Biochemist: The target is a putative transcriptional regulator from Desulfitobacteriaceae: MEYISLVMHMNRVREAREEKGLTQKELSKLANVRQAQISLIENGLKPNISVPVAQRLAKALDKTMDYLFPY

The starting binder is a nanobody: QVQLVESGGGSVQAGGSLRLSCAASGSIYSLDYVGWFRQAPGKEREGVAALEISSGDGYYANSVKGRFTVSLDNAKNTVYLQMNSLKPEDTALYYCAALKDDDDDSPDSDDLAYWGQGTQVTVSA

Predicted complex (target, then binder):
Amino acid sequence: MEYISLVMHMNRVREAREEKGLTQKELSKLANVRQAQISLIENGLKPNISVPVAQRLAKALDKTMDYLFPY
Amino acid sequence: QVQLVESGGGSVQAGGSLRLSCAASGSIYSLDYVGWFRQAPGKEREGVAALEISSGDGYYANSVKGRFTVSLDNAKNTVYLQMNSLKPEDTALYYCAALKDDDDDSPDSDDLAYWGQGTQVTVSA
């Protein structure tokens, strides 16, 4: 079991991706976002996310931007 | 494009230390972030740490906080990952990647231009 938790900068990208049964690579292709950026976002390593990137992730995951990035 | 070369991998006993290097071929200041990633056999590549170039701030996955440190050596145009108190679960192939914080949709079409070749870290019990 992979265990990674967000402590200070929570987002729901990993939760939403796993809910759809997607790997990070599959999400990368679907959202046209670099796999490295997806990993940084999911691990709380990317403190700022541009609106276009957030929009593409939200569309790919069938969620709103507010759901994925509540904080 | 900036090319990256990792080095410094090796085998150590649990509790040991290693320092990985990520040497850039061009100006590292053209980048927003340099990130360290790792991939163990049978697992997805995961983010480990990142250095924000403009601020010098380091960001870390929970699994490595307090043990790993990222830093920049301006004179050598190199980012380091200092890994202390290593555990067997840190065993993986480690990569560095240069990222720009932009809103275009095409960074993955040139991933090889931003990825290094990787360096193996093996931690024995």

Where is the site?

Structural biologist: It centres on the target's helical stretch from Q35 to N43 and the neighbouring loops, mixing basic R34 and K46 with hydrophobic L40 and L45. Numbering is sequential along each chain, without an antibody scheme. Every verdict on binding rests on a predicted interface, so structures and outcomes alike are computed, not measured. The starting nanobody has no reliable pose.

Biochemist: What does K100→R do in the binder's CDR3?

Structural biologist: Expected binding is about the same. Arginine keeps the positive charge and only grazes target K46.

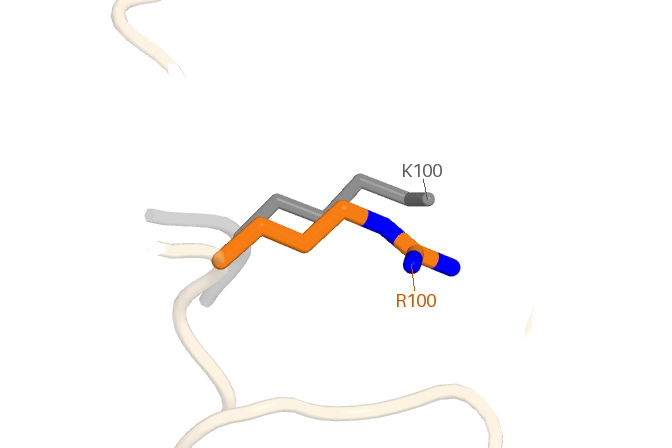
K100→R, with no target residue close enough to draw; close-ups show old side chains gray, new ones orange and target residues blue. Here and below, any dashes link polar atoms that lie close in one sampled model; the description keeps to bonds found in a majority of the models.

Biochemist: And D111→L, in the same loop?

Structural biologist: This is expected to be a comparable binder. Trading an acid for a hydrophobic side chain leaves the pose unresolved.

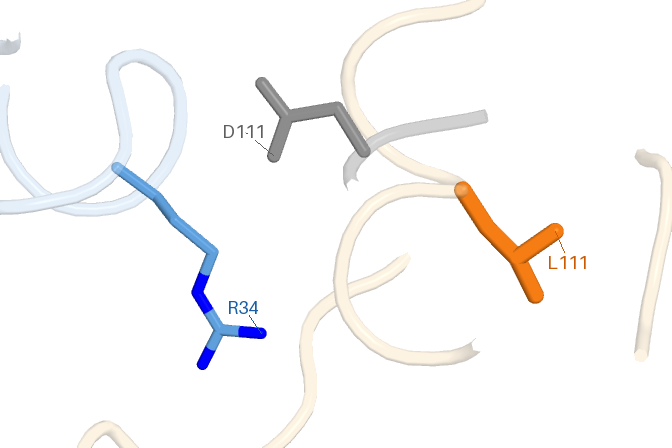
D111→L with target R34.

Biochemist: What about P107→H, also in CDR3?

Structural biologist: Predicted binding stays level. Histidine frees the backbone from proline's ring but merely brushes target K29 and N32.

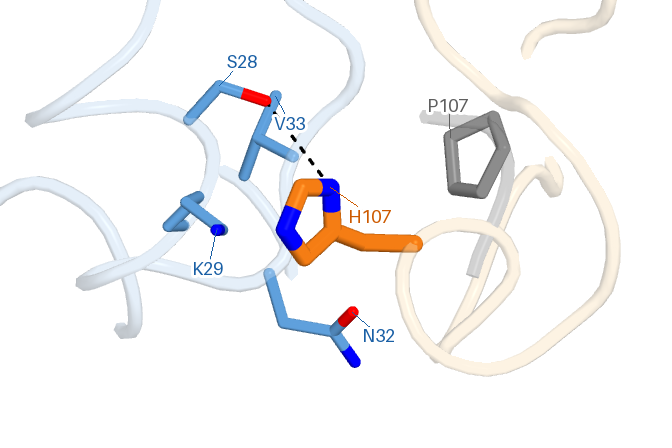
P107→H with target S28, K29, N32 and V33, the old binder overlaid on the new pose.

Biochemist: How does D101→H fare in that loop?

Structural biologist: It is expected to bind much like the start. The ring rests against target Y3, without evident benefit.

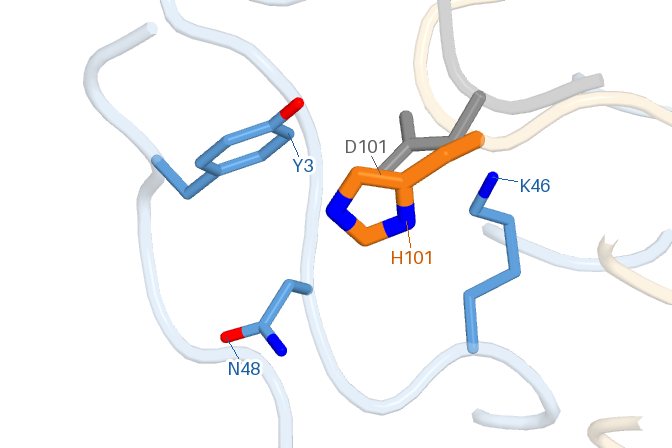
D101→H with target Y3, K46 and N48.

Biochemist: And nearby D103→N?

Structural biologist: The prediction hardly moves. The neutral amide makes only glancing contact with target R34.

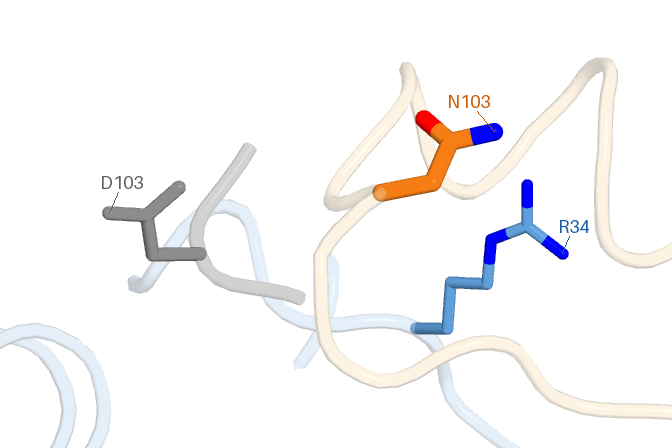
D103→N with target R34, the old binder overlaid on the new pose.

Biochemist: What does D101→E give?

Structural biologist: An equivalent binder is expected. The longer acid lies against target Y3, as histidine does, and the start remains the running best.

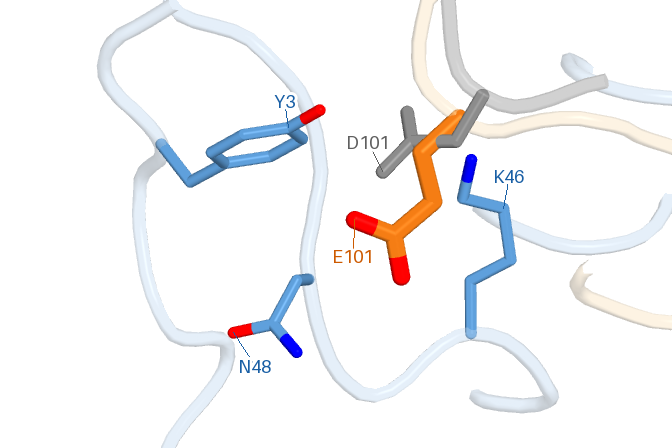
D101→E with target Y3, K46 and N48.

Biochemist: What about D104→G in CDR3?

Structural biologist: This design is expected to be a stronger binder and becomes the running best. Glycine makes no lasting target contact, so the benefit may be indirect: greater backbone freedom, or less charge in a run of aspartates, could help the loop settle.

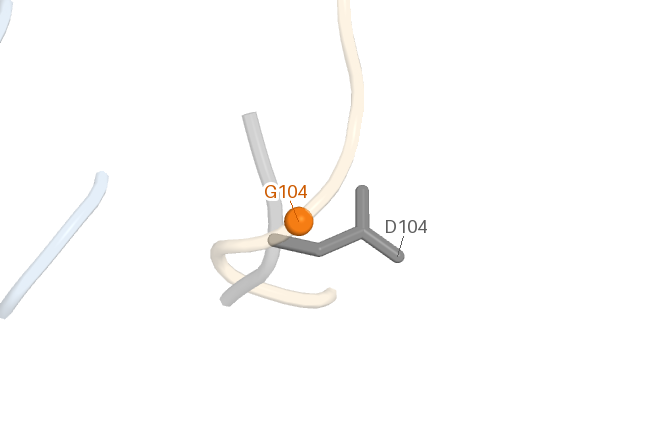
D104→G, with no target residue close enough to draw.

Biochemist: With G104 carried forward, what does P107→T do?

Structural biologist: A weaker binder is expected. Proline sits against target N32, which threonine only skims. Binder D103 and S106 gain contact with target R34, and the binder's G104 backbone hydrogen-bonds to target R56, but these apparently fail to compensate.

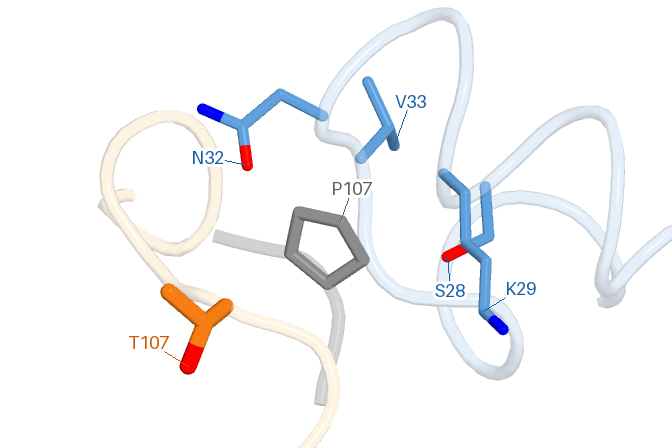
P107→T with target S28, K29, N32 and V33.

Biochemist: And D103→N on this background?

Structural biologist: Here it is expected to be a weaker binder. The aspartate's backbone hydrogen bond to target R56 gives way to asparagine lying against target M1, while binder D102 gains a backbone bond to target S50. A mutation that is neutral at the start may matter once the loop has contacts to lose.

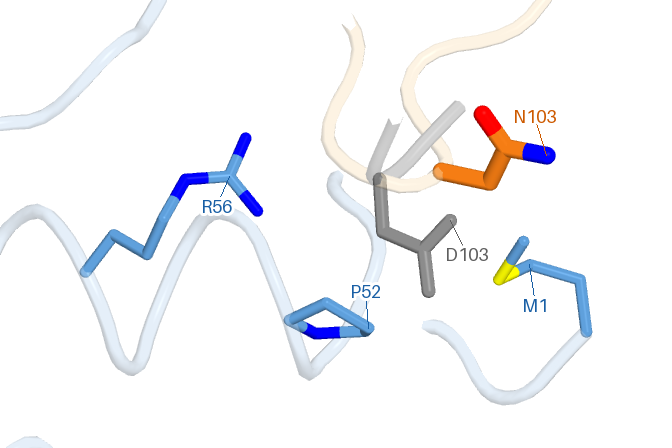
D103→N with target M1, P52 and R56.

Biochemist: How about Y114→W, at the end of CDR3?

Structural biologist: The expectation is a weaker binder. Tyrosine nestles against target R34 and A36, whereas tryptophan holds no steady contact, perhaps because its larger ring fits poorly.

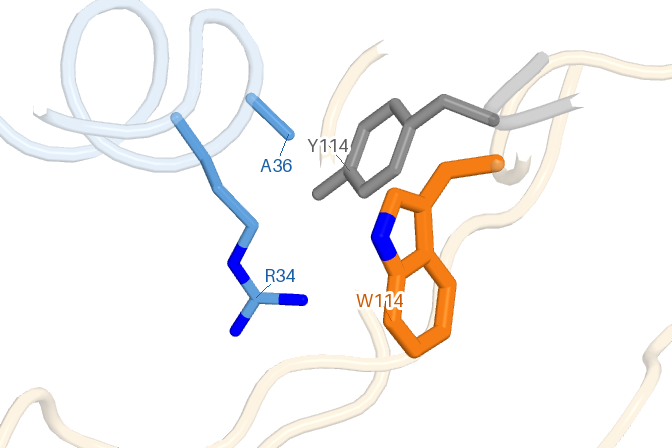
Y114→W with target R34 and A36.

Biochemist: What happens with D101→S?

Structural biologist: It is expected to be a far weaker binder. Aspartate hydrogen-bonds to target Q37 and forms a salt bridge with target K46; with serine, the pose becomes uncertain. Serine may be too short to offer replacement contacts.

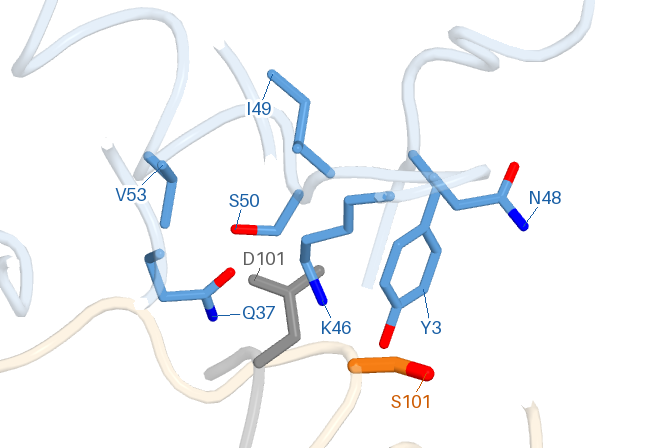
D101→S with target residues including Y3, Q37, K46 and N48.

Biochemist: And D111→Q?

Structural biologist: That gives what is expected to be a weaker binder, with no dependable pose. Aspartate only brushes target K25 and Q35 here, so its contacts don't explain the loss.

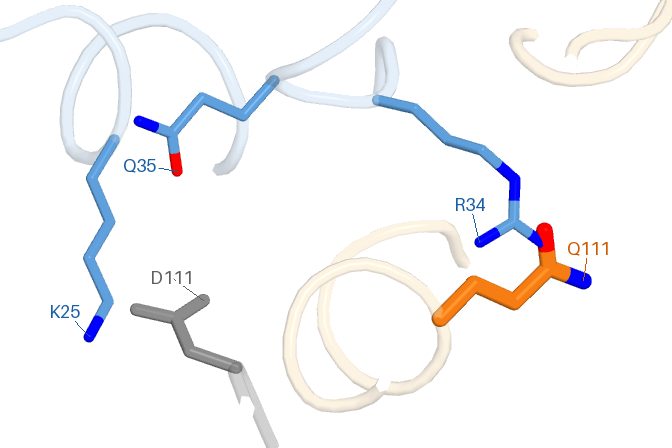
D111→Q with target K25, R34 and Q35, the variant overlaid on the earlier pose.

Biochemist: What does E52→Y do in CDR2?

Structural biologist: A stronger binder is expected, making this the running best. Glutamate has no stable partner, but tyrosine hydrogen-bonds to the backbone of target L45 and rests on target P47. Aromatic rings pair well with proline, which may help.

The pose also shifts. Binder Y33 trades packing against target K46 for a hydrogen bond to it, and gains contact with target L40. Binder E44 loses a salt bridge to target R17 and meets target T23, while binder F37 leaves target S39.

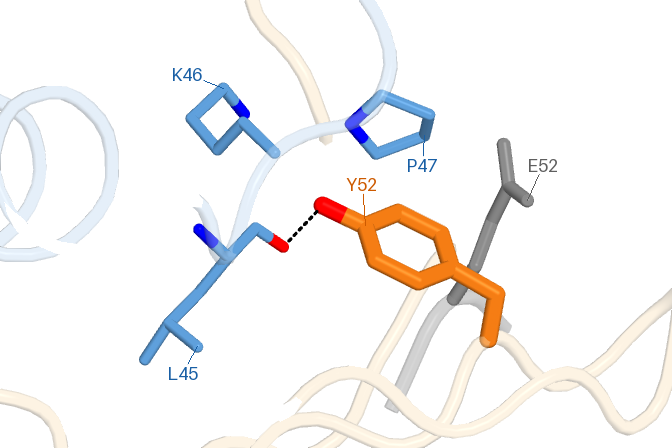
E52→Y with target L45, K46 and P47.

Biochemist: Keeping Y52, what about A50→F in the same CDR?

Structural biologist: This is expected to be a much weaker binder. Alanine grazes target L45, while phenylalanine reaches target L40 and binder Y33 loses its contact there. Binder E44 regains its salt bridge to target R17 but loses its hydrogen bond to the target's K25 backbone, and binder R45 loses its backbone bond to target Q35. The added bulk probably disturbs the surrounding fit.

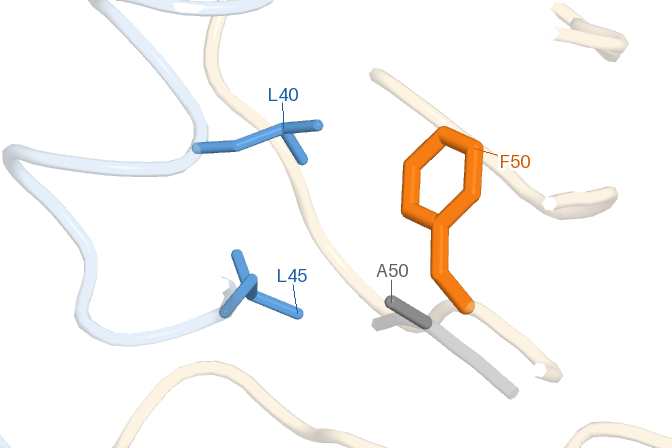
A50→F with target L40 and L45.

Biochemist: How does D101→Q fare?

Structural biologist: It is expected to be a stronger binder and takes over as the running best. The salt bridge to target K46 goes, but glutamine lies against target Y3 and hydrogen-bonds to target N48. Binder Y33 also gains a hydrogen bond to target Q37. Reach combined with an amide may suit this spot. Histidine and glutamate reach Y3 without benefit, although on the starting background, which limits the comparison.

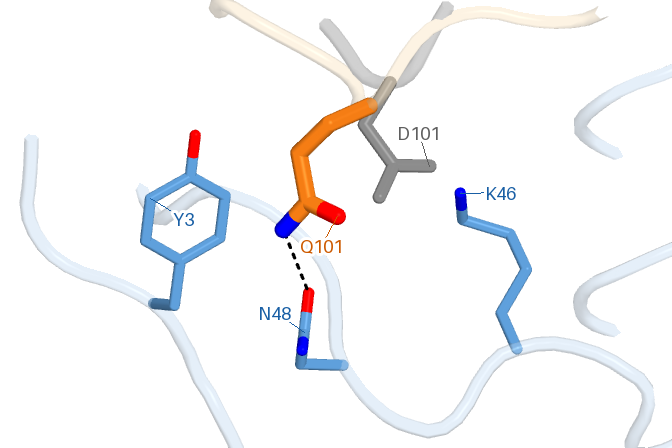
D101→Q with target Y3, K46 and N48.

Biochemist: What about adding L31→F in CDR1 together with D105→T in CDR3?

Structural biologist: The pair is expected to make a stronger binder, and both enter the running best. Position 31 has no persistent target contact before or after, and threonine gives up aspartate's light touch on target R56. Elsewhere, the backbones of binder P107 and S109 gain hydrogen bonds to that arginine, binder D110 meets target V33, and P107 leaves target N32. The loop may sit better, but neither mutation can be credited alone.

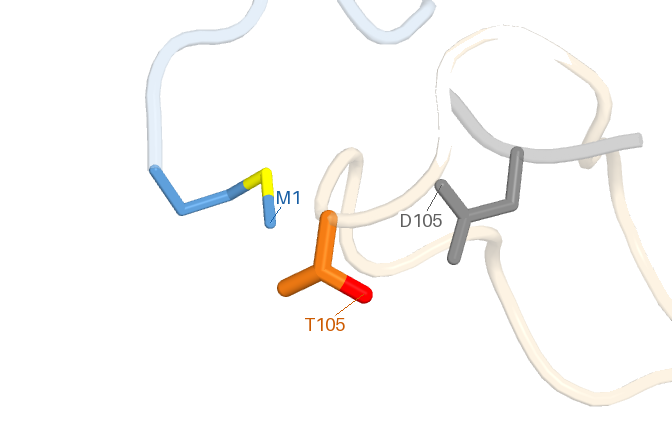
D105→T with target M1, the old binder overlaid on the new pose.

Biochemist: And P107→W?

Structural biologist: Expected binding is essentially unchanged, so proline stays. Both residues bond to target R56 through the backbone, which may explain the tolerance in this pose.

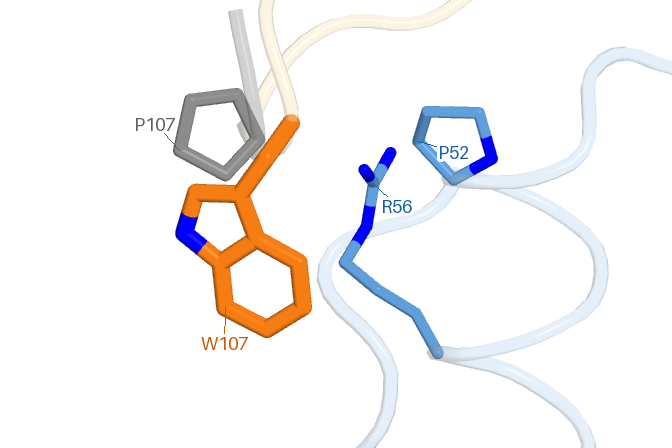
P107→W with target P52 and R56.

Biochemist: What does Y33→I do in CDR1?

Structural biologist: A far weaker binder is expected. Isoleucine keeps the contact with target L40 but cannot supply tyrosine's hydrogen bond to target K46. The pose shifts: binder E44 loses target T23 and K25, and binder R45 loses target Q35. New contacts from binder L99 to target A36 and binder D102 to target V53 seem a poor exchange.

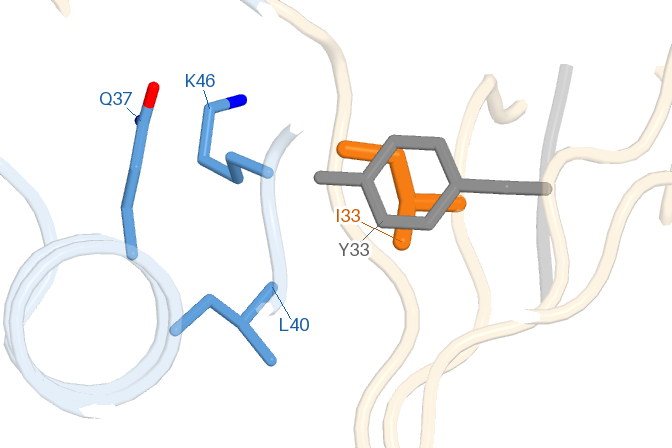
Y33→I with target Q37, L40 and K46.

Biochemist: And Y33→K?

Structural biologist: This design is expected to be a weaker binder. Lysine still lies against target L40, but replaces the hydrogen bond with a probably repulsive positive charge near target K46. Binder Y52, D102 and G104 gain contacts, while binder Q101, D102 and P107 lose hydrogen bonds to target N48, Y3 and R56, respectively. Both replacements suggest that touching L40 is not enough.

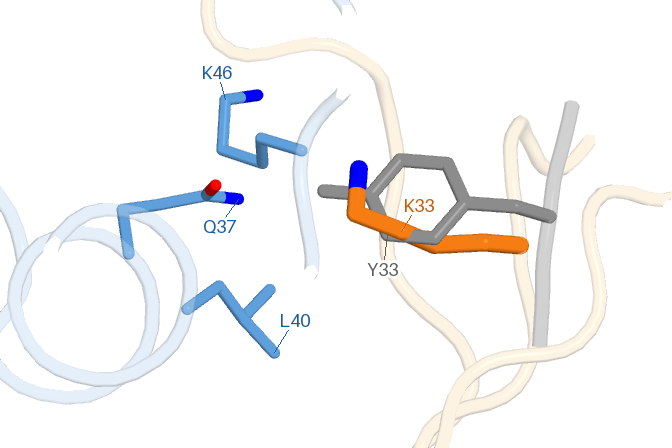
Y33→K with target Q37, L40 and K46.

Biochemist: Which design is best overall?

Structural biologist: The one carrying L31→F, E52→Y, D101→Q, D104→G and D105→T. It has a confidently predicted interface and is expected to be a far stronger binder than the start: QVQLVESGGGSVQAGGSLRLSCAASGSIYSFDYVGWFRQAPGKEREGVAALYISSGDGYYANSVKGRFTVSLDNAKNTVYLQMNSLKPEDTALYYCAALKQDDGTSPDSDDLAYWGQGTQVTVSA

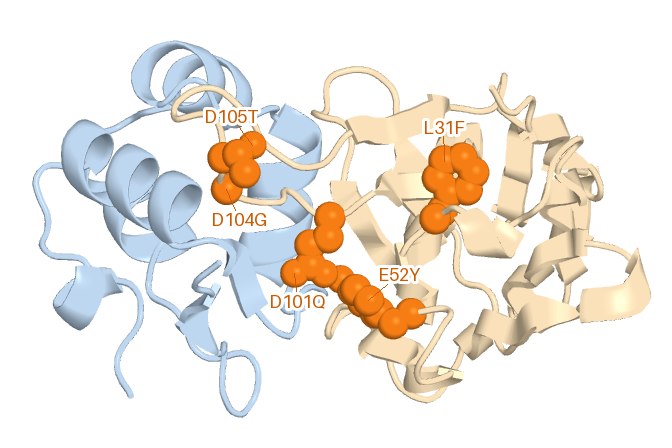
The final complex, with the target pale blue, the binder pale orange and the mutated side chains as orange spheres.

Biochemist: So what does this target want from a binder?

Structural biologist: The predictions favor side chains that both pack and hydrogen-bond: tyrosine at binder position 33 for target L40 and K46, tyrosine at 52 for target L45 and P47, and glutamine at 101 for target Y3 and N48.

They favor a less acidic CDR3, with glycine at 104, that keeps its well-placed acids. Binder D110 and D111 form salt bridges with target R34 and K46, respectively, and binder D102 bonds to target Y3 and S50, while the loop's backbone holds target R56. The framework contributes too: binder F37 and W115 cover target A36, and binder E44, R45 and G47 add hydrogen bonds.

The predictions argue against bulky phenylalanine at binder position 50, serine at 101, tryptophan at 114, and isoleucine or lysine at 33. Asparagine at 103, threonine at 107 and glutamine at 111 are also disfavored on the G104 background, though a mutation's effect can change as the pose does.